# Fitting a nanobody to an aromatic surface

Covering a greasy patch of protein releases water, which favors binding. Covering a polar group costs energy unless a new partner replaces that water. Our target, a DUF4258 domain-containing protein from Thermoprotei, poses both problems at once: its site mixes aromatic rings with amides and acids, spread over helices, strands and loops.

Target sequence: MNNFSGEKSFWKIRVSKHAVHRMKERRISLEDIYDTINDPYMYFYDSWNDLYLAVNIRGYAVVYAFHGNIVEIVTVLGKREFEALLSKYGKSRYKHL

The binder is a 116-residue nanobody, whose framework carries the recognition loops CDR1, CDR2 and CDR3.

Starting sequence: EVQLVESGGGLVQAGGSLRLFCAASGFTVSRYHMAWLRQAPGKRREWVALITNAGKTSYADSVKDRFTISRDNAKNTVSLQMNSLKPEDTAIYFCARQEIGKEPLWGQGTQVTVSS

Predicted complex (target, then binder):
């Protein structure tokens, strides 16, 4: 047991209204979001908007931002949507981490 | 086996500087969000500094412009440079691998004592 027992996380979590809608449409739980962010299959940084993209093995991407110790879940992208963005904007915008 | 080991703590006079080190084994620090936290006697543990896996940094207001978090990917370490130290900086300092929505992994801590 860690000395930090009883605290859940350093991060305060905020889920945007848009992300809530996308999660409902795709039946993605908040736990699914956390698992994706903490151990992504692929990880990108959107240098144009200062956003992080965590891609899980099933192919959807969680788009999130840092505001101090707040993590904002901005949206969830389906596999086709994410692949289209990479194809269209490429490495000039999306930095593979 | 995943481990974090902090070092570099000690006794220093107010206005002085210290550099803390965190050696990680069992995982690659650059893949994760890494942080320093501290706990003063009788107080709750508070975050101090963060470095994201993209290399972006942020700091608690109380240490901003005095502390600098950095990492050395070749040595698999995270560091905290602490300048202009004050008695209120006295605490046990912990390096942590931060997880979002889950308990962090952290080490045993290193004591920093700032005398007036």
């Amino acid at each position: 047991m860690n000395n930090f027992s009883g605290e859940k996380s350093f991060w305060k979590i905020r889920v945007s209204k848009h992300a809530v809608h996308r999660m409902k449409e795709r039946r993605i739980s908040l736990e699914d979001i956390y698992d994706t962010i903490n151990d992504p299959y692929m990880y990108f940084y959107d240098s144009w908007n200062d956003l992080y993209l965590a891609v899980n093995i099933r192919g959807y991407a969680v788009v999130y931002a840092f505001h101090g110790n707040i993590v904002e879940i901005v949206t969830v992208l389906g596999k086709r949507e994410f692949e289209a963005l990479l194809s269209k904007y490429g490495k000039s915008r999306y930095k593979h981490l | 086996e995943v481990q974090l080991v902090e070092s570099g703590g000690g006794l220093v006079q107010a206005g002085g500087s210290l550099r803390l080190f965190c050696a990680a084994s069992g995982f690659t620090v650059s893949r994760y969000h890494m942080a320093w936290l501290r706990q003063a006697p009788g107080k709750r543990r508070e975050w101090v500094a963060l470095i994201t896996n993209a290399g972006k940094t942020s700091y608690a207001d109380s240490v901003k412009d005095r502390f600098t978090i950095s990492r050395d990917n070749a040595k698999n370490t995270v560091s905290l440079q602490m300048n202009s130290l004050k008695p209120e900086d006295t605490a046990i300092y912990f390096c942590a691998r931060q997880e979002i929505g889950k308990e962090p992994l952290w080490g045993q801590g290193t004591q920093v004592t700032v005398s007036s």

Residues are numbered sequentially along each chain, not by an antibody scheme. Each round alters the best design so far, the incumbent, and is compared with it. All structures and binding outcomes here are computed predictions, not lab measurements.

## Round 1: Lys56→Gln + Ile100→Ala

For binding to the target, Lys56→Gln + Ile100→Ala is predicted to be detrimental. In the incumbent, CDR2's Lys56 hydrogen-bonds to target Tyr45 and forms a salt bridge with target Asp50, while CDR3's Ile100 nestles against the target's Trp11, Tyr34, Ile37 and Val71. The variant cannot be placed reliably on the target. The lost charge, the lost bulk or both may be responsible.

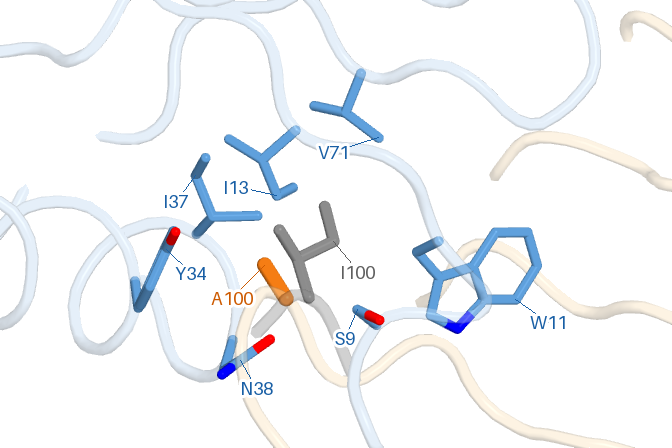
Ile100→Ala near target Trp11, Tyr34, Ile37 and Val71, with the old side chain gray, the new one orange and target residues blue. Here and below, any dashes link polar atoms that lie close in one sampled model; the discussion ignores those that don't recur across predictions.

## Round 2: Gly101→Phe

The Gly101→Phe variant is predicted to bind far less strongly than the incumbent. This CDR3 glycine only grazes target Lys8, Ser9 and Tyr34. With phenylalanine, no trustworthy arrangement of the complex emerges, so contacts cannot show why. A rigid ring may be hard to accommodate here.

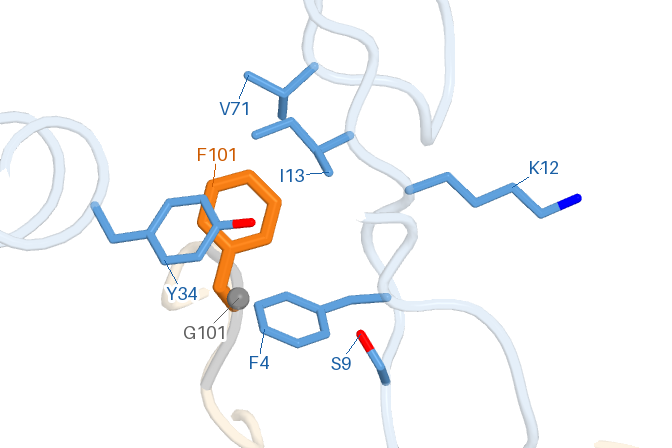
Gly101→Phe with target Ser9, Ile13 and Tyr34.

## Round 3: Pro104→Trp

With Pro104→Trp, the modelled complex stays about as strong as before. The CDR3 proline brushes target Phe4, whereas tryptophan lies against target Ser9, Phe10 and Trp11. Touching more surface does not automatically help, and proline stays.

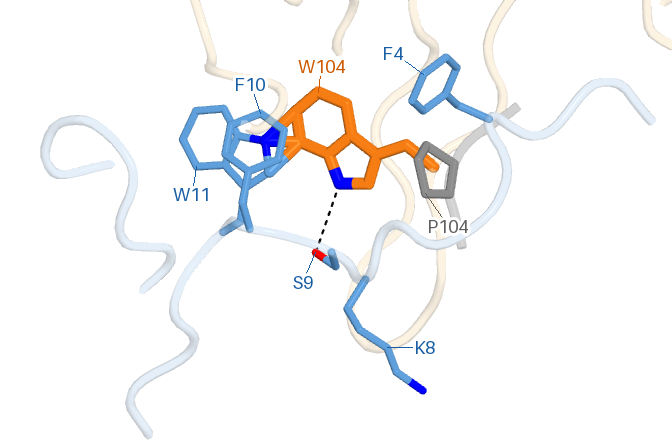
Pro104→Trp with target Phe4, Ser9, Phe10 and Trp11.

## Round 4: His33→Phe + Thr52→Tyr

After His33→Phe + Thr52→Tyr, the binder is expected to hold on about as tightly as the incumbent does. CDR1's His33 hydrogen-bonds to target Tyr43, and CDR2's Thr52 to target Tyr52. Their replacements give up those bonds and both rest on target Trp11 and Phe66, with the new tyrosine bonding to the backbone of target Gly68. The binder shifts, apparently trading one set of contacts for a comparable one, and the pair is not kept.

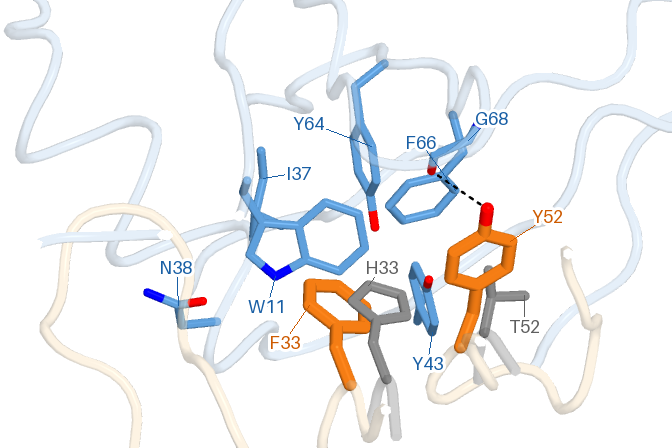
His33→Phe + Thr52→Tyr with target Trp11, Tyr43, Phe66 and Gly68.

## Round 5: Arg31→Ile + Ser58→Asp

As far as predicted binding goes, Arg31→Ile + Ser58→Asp is neutral. In CDR1, isoleucine forfeits arginine's salt bridge with target Asp39 and its hydrogen bond to the backbone of target Pro40. In CDR2, position 58 goes from no lasting contact to skimming target Gly68. The salt bridge may be worth little, as is common where water competes for the charges. Neither substitution is kept.

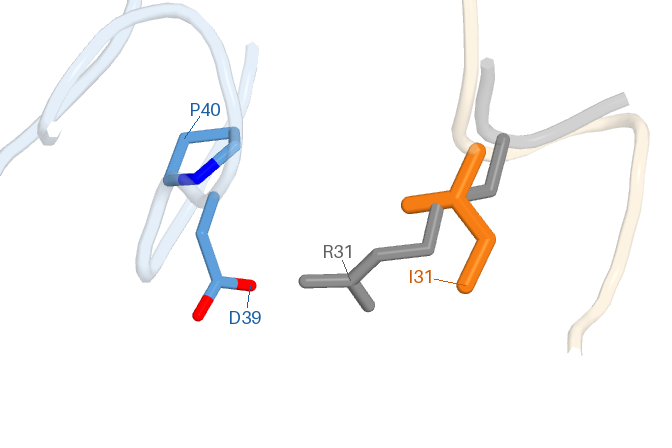
Arg31→Ile with target Asp39 and Pro40.

## Round 6: Gly101→Leu

The Gly101→Leu variant is computed to bind about as strongly as the incumbent. Leucine gives this CDR3 position real packing against target Ile13 and Tyr34, without a net benefit, so glycine stays. Since leucine is tolerated, phenylalanine's problem is probably its size or shape more than the loss of glycine's flexibility.

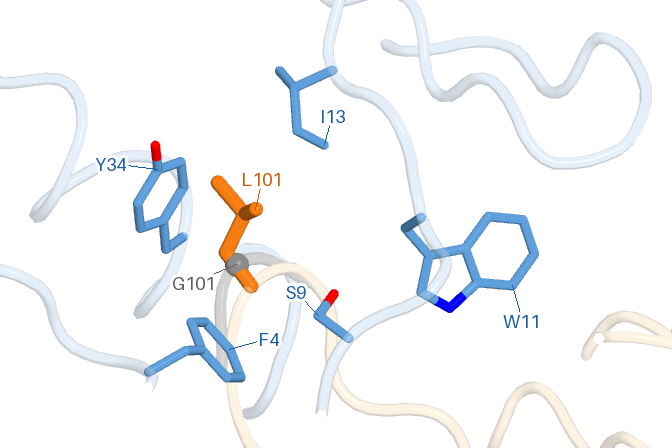
Gly101→Leu with target Trp11, Ile13 and Tyr34.

## Round 7: Glu99→Arg

Owing to Glu99→Arg, the modelled complex strengthens. Either residue at this CDR3 position leans on target Asn38, though arginine lacks the old backbone hydrogen bond to target Ser9. Elsewhere, binder Lys102 gains a salt bridge with target Glu31, and binder Ala54 leaves target Leu97. Arginine forms no salt bridge itself, but a more positive loop plausibly suits the target's acidic Glu31 and Asp35. This variant becomes the incumbent.

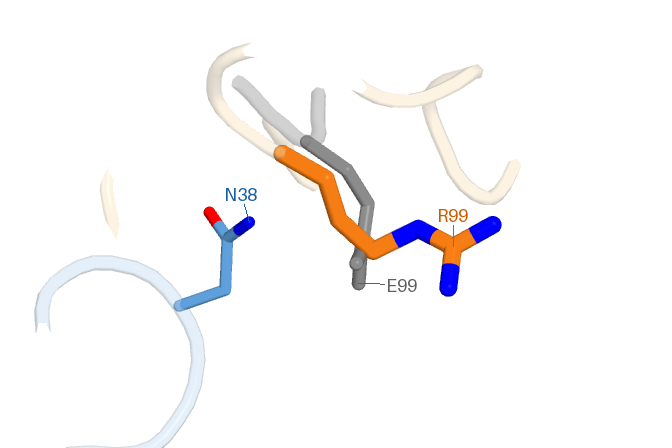
Glu99→Arg with target Asn38.

## Round 8: Gln98→Leu

After Gln98→Leu, the binder is predicted to grip the target more tightly than the incumbent does. Both side chains reach from CDR3 to target Trp11, and binder Ala54 now regains target Leu97. The likely advantage is that leucine covers the indole ring without the cost of stripping water from an amide. Leu98 is carried forward with Arg99.

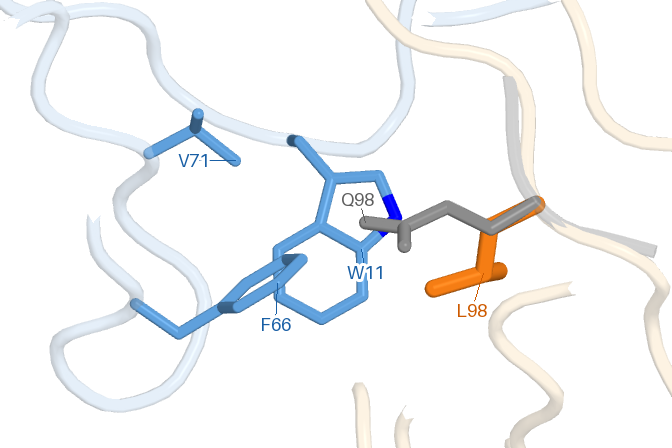
Gln98→Leu with target Trp11, Phe66 and Val71.

## Round 9: Ile100→Leu

For predicted binding, Ile100→Leu is severely detrimental. Leucine keeps this CDR3 position's contacts with target Ile13, Tyr34, Ile37 and Val71, retains the backbone hydrogen bond to target Asn38, and adds target Trp11. Farther away, however, binder His33 loses target Tyr52 and Tyr64, and binder Leu50 loses target Phe66. Moving a methyl branch may change how the loop seats and unsettle the rest, though the local contacts do not explain so large a drop.

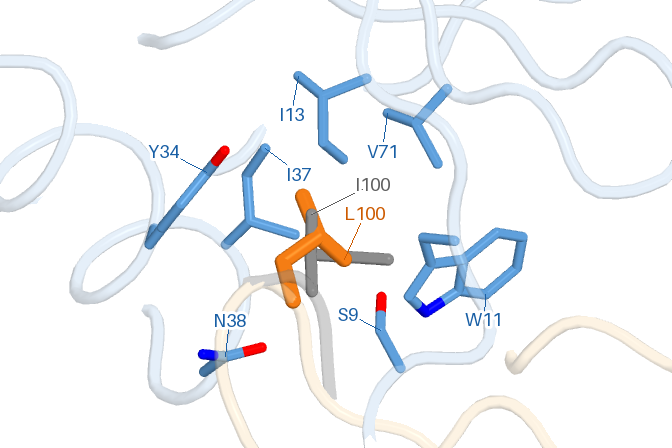
Ile100→Leu with target Ile13, Tyr34, Ile37 and Val71.

## Round 10: Leu50→Phe + Gly101→Leu

The Leu50→Phe + Gly101→Leu variant is expected to bind far less strongly than the incumbent. In CDR2, position 50 keeps target Trp11 but swaps target Phe66 for Phe10. CDR3's Leu101 again meets target Ile13 and Tyr34, while framework Trp47 loses target Gly68 and Asn69. Round 6 casts suspicion on the phenylalanine, but the incumbent has changed since then, so neither substitution is isolated.

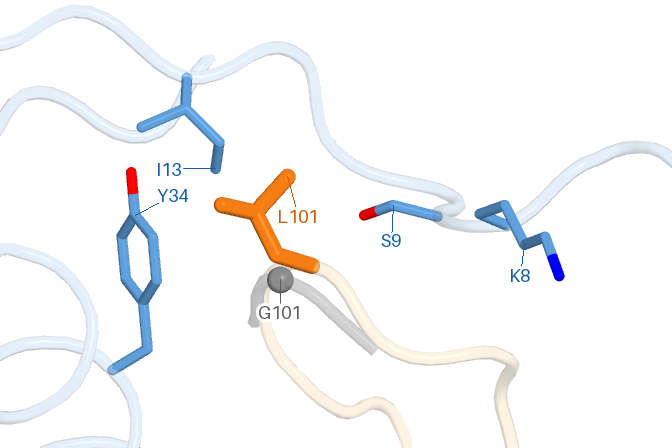
Gly101→Leu with target Lys8, Ser9, Ile13 and Tyr34.

## Round 11: Ser30→Arg

With Ser30→Arg, the computed complex weakens sharply. Neither residue at this CDR1 position makes lasting contact with the target. Yet the binder shifts, picking up salt bridges to target Asp39 and Asp50 while its His33 parts from target Tyr52 and Tyr64. The contacts do not reveal why arginine causes this move.

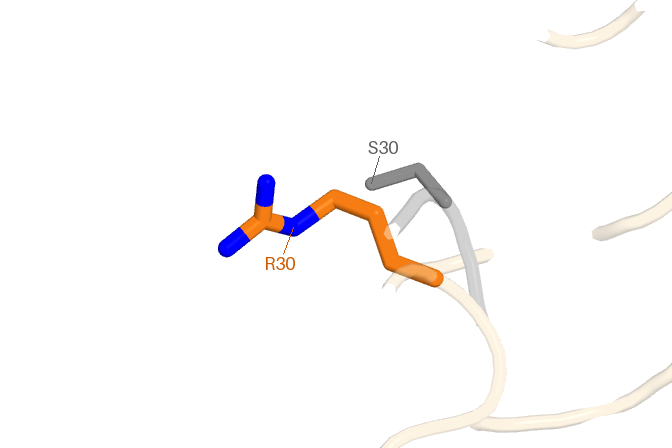
Ser30→Arg, with no target residue near enough to draw.

## Round 12: Thr52→Asp + Ala54→Val

After Thr52→Asp + Ala54→Val, the binder is predicted to hold on more loosely than the incumbent does. Its Thr52 hydrogen-bonds to target Tyr52 and touches target Phe66, while its Ala54 sits against target Tyr45, Tyr52 and Leu97. In the variant, the binder moves and both CDR2 positions disengage. This pair alone cannot apportion the blame.

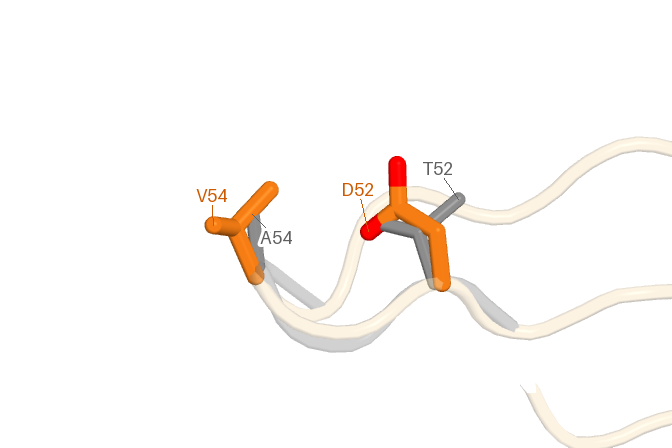
Thr52→Asp + Ala54→Val, with the old binder overlaid on the new pose and no target residue near enough to draw.

## Round 13: Thr52→Asp

On its own, Thr52→Asp is detrimental to predicted binding. This CDR2 position again loses target Tyr52 and Phe66, so valine is not needed to produce a setback. Threonine offers a hydroxyl and a methyl group, whereas a carboxylate is probably costly to bury among these rings. That reading also fits round 4, where uncharged tyrosine is tolerated as part of a pair.

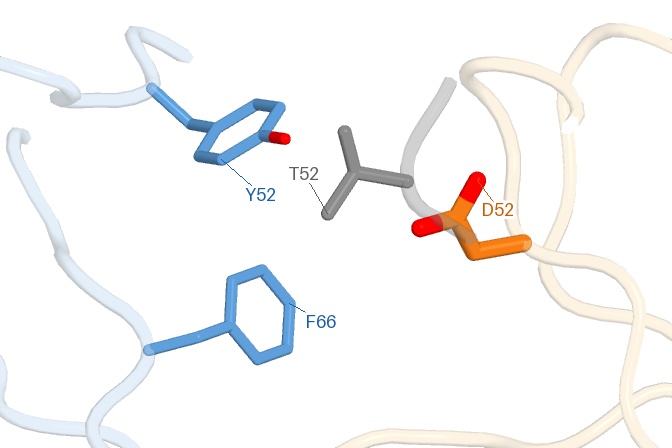
Binder Thr52→Asp with target Tyr52 and Phe66.

## Round 14: Asn53→Ile + Lys102→Thr

The Asn53→Ile + Lys102→Thr variant is predicted to bind more strongly than the incumbent. In CDR2, asparagine hardly reaches target Tyr43, Tyr52 and Leu97, while isoleucine settles against them. In CDR3, threonine gives up lysine's salt bridge with target Asp35 and its backbone hydrogen bond with target Lys8. Binder Leu98 also gains target Phe66. Better nonpolar packing is a plausible explanation, but neither substitution can be credited alone. Both enter the incumbent.

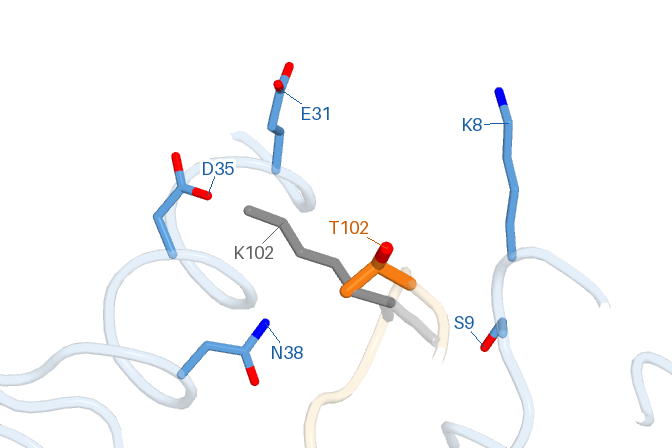
Lys102→Thr with target Lys8, Glu31, Asp35 and Asn38.

## Round 15: Leu98→Thr

Owing to Leu98→Thr, the modelled complex weakens. Leucine at this CDR3 position spans target Trp11 and Phe66, but the shorter threonine reaches only Trp11. Together with the glutamine comparison, this suggests a preference for a nonpolar side chain with some reach. Leucine stays.

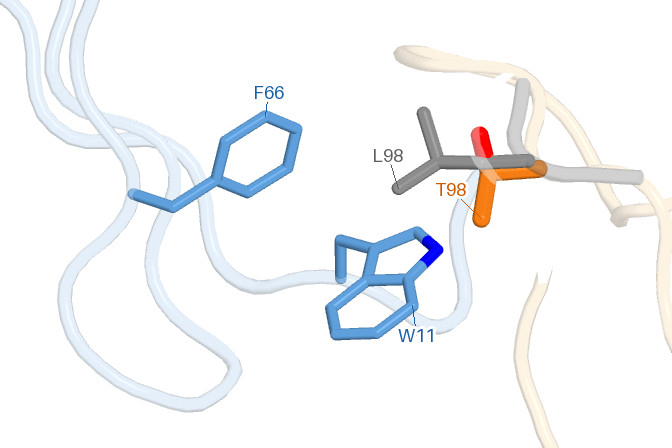
Leu98→Thr with target Trp11 and Phe66.

## Round 16: Ile100→Tyr

After Ile100→Tyr, the binder's predicted hold is far looser than the incumbent's. This CDR3 position leaves target Ile13 and Tyr34 and reaches target Trp11, Tyr64 and Phe66. The binder shifts: its Leu50 and Leu98 lose target Phe66, and its His33 loses the hydrogen bond to target Tyr64. The larger ring seems to win its contacts at its neighbors' expense.

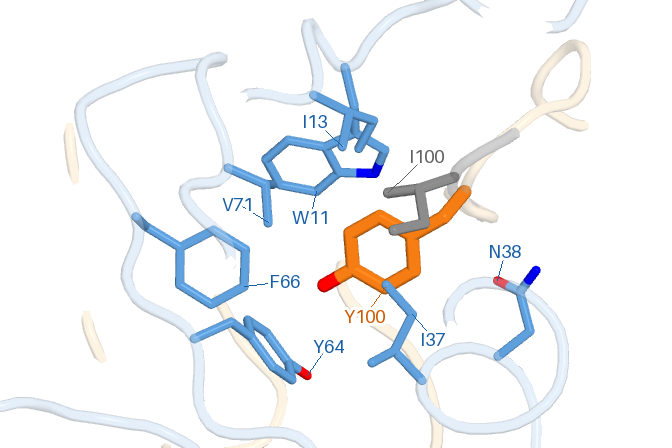
Ile100→Tyr with target Trp11, Ile13, Tyr64 and Phe66.

## Round 17: Lys56→Arg

In terms of predicted binding, Lys56→Arg is neutral. Either CDR2 side chain lies against target Tyr45. Both are long and positively charged, which probably makes them interchangeable here, and lysine stays.

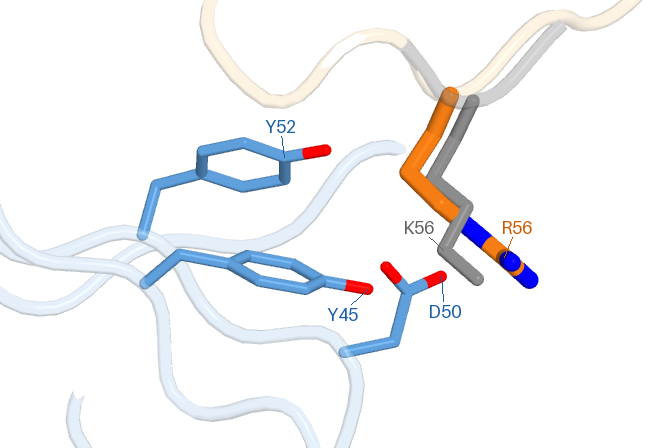
Lys56→Arg with target Tyr45, Asp50 and Tyr52.

## The resulting design

The best design carries Asn53→Ile + Gln98→Leu + Glu99→Arg + Lys102→Thr. It is predicted to bind far better than the starting nanobody, and its interface is modelled with confidence.

Final sequence: EVQLVESGGGLVQAGGSLRLFCAASGFTVSRYHMAWLRQAPGKRREWVALITIAGKTSYADSVKDRFTISRDNAKNTVSLQMNSLKPEDTAIYFCARLRIGTEPLWGQGTQVTVSS

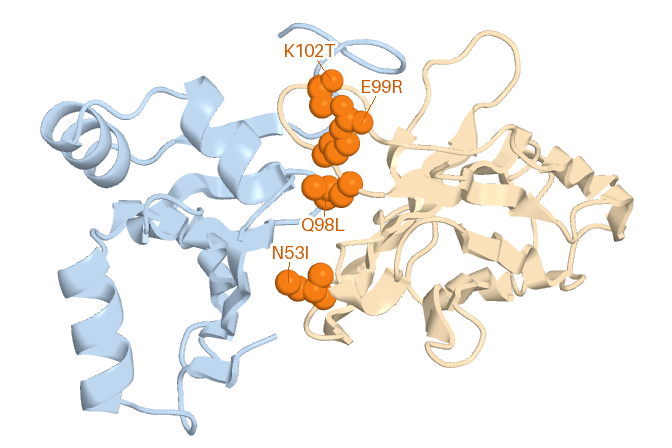
The whole final complex, with the target pale blue, the binder pale orange and side chains that differ from the start as orange spheres.

## What this target wants

The predictions favor medium-sized nonpolar side chains against the target's rings. Binder Leu50 and Leu98 cover target Trp11 and Phe66, while Ile53, adopted together with Thr102, covers target Tyr43, Tyr52 and Leu97. Framework Leu37 and Trp47 extend the interface over target Phe10. Binder position 100 looks especially sensitive to shape, with isoleucine strongly preferred to leucine or tyrosine against target Ile13, Tyr34, Ile37 and Val71.

Around that core, the favored design makes hydrogen bonds from Thr52 to target Tyr52, from His33 to target Tyr64, and from the Ile100 backbone to target Asn38. The His33 bond disappears in several variants with weaker predicted binding. Arginine is preferred to glutamate at binder position 99, and either lysine or arginine serves at 56.

The predictions argue against giving the binder aspartate at 52, threonine or glutamine at 98, phenylalanine at 101, arginine at 30, or Phe50 together with Leu101. Overall, they favor side chains that fit this aromatic surface while leaving their neighbors' contacts in place.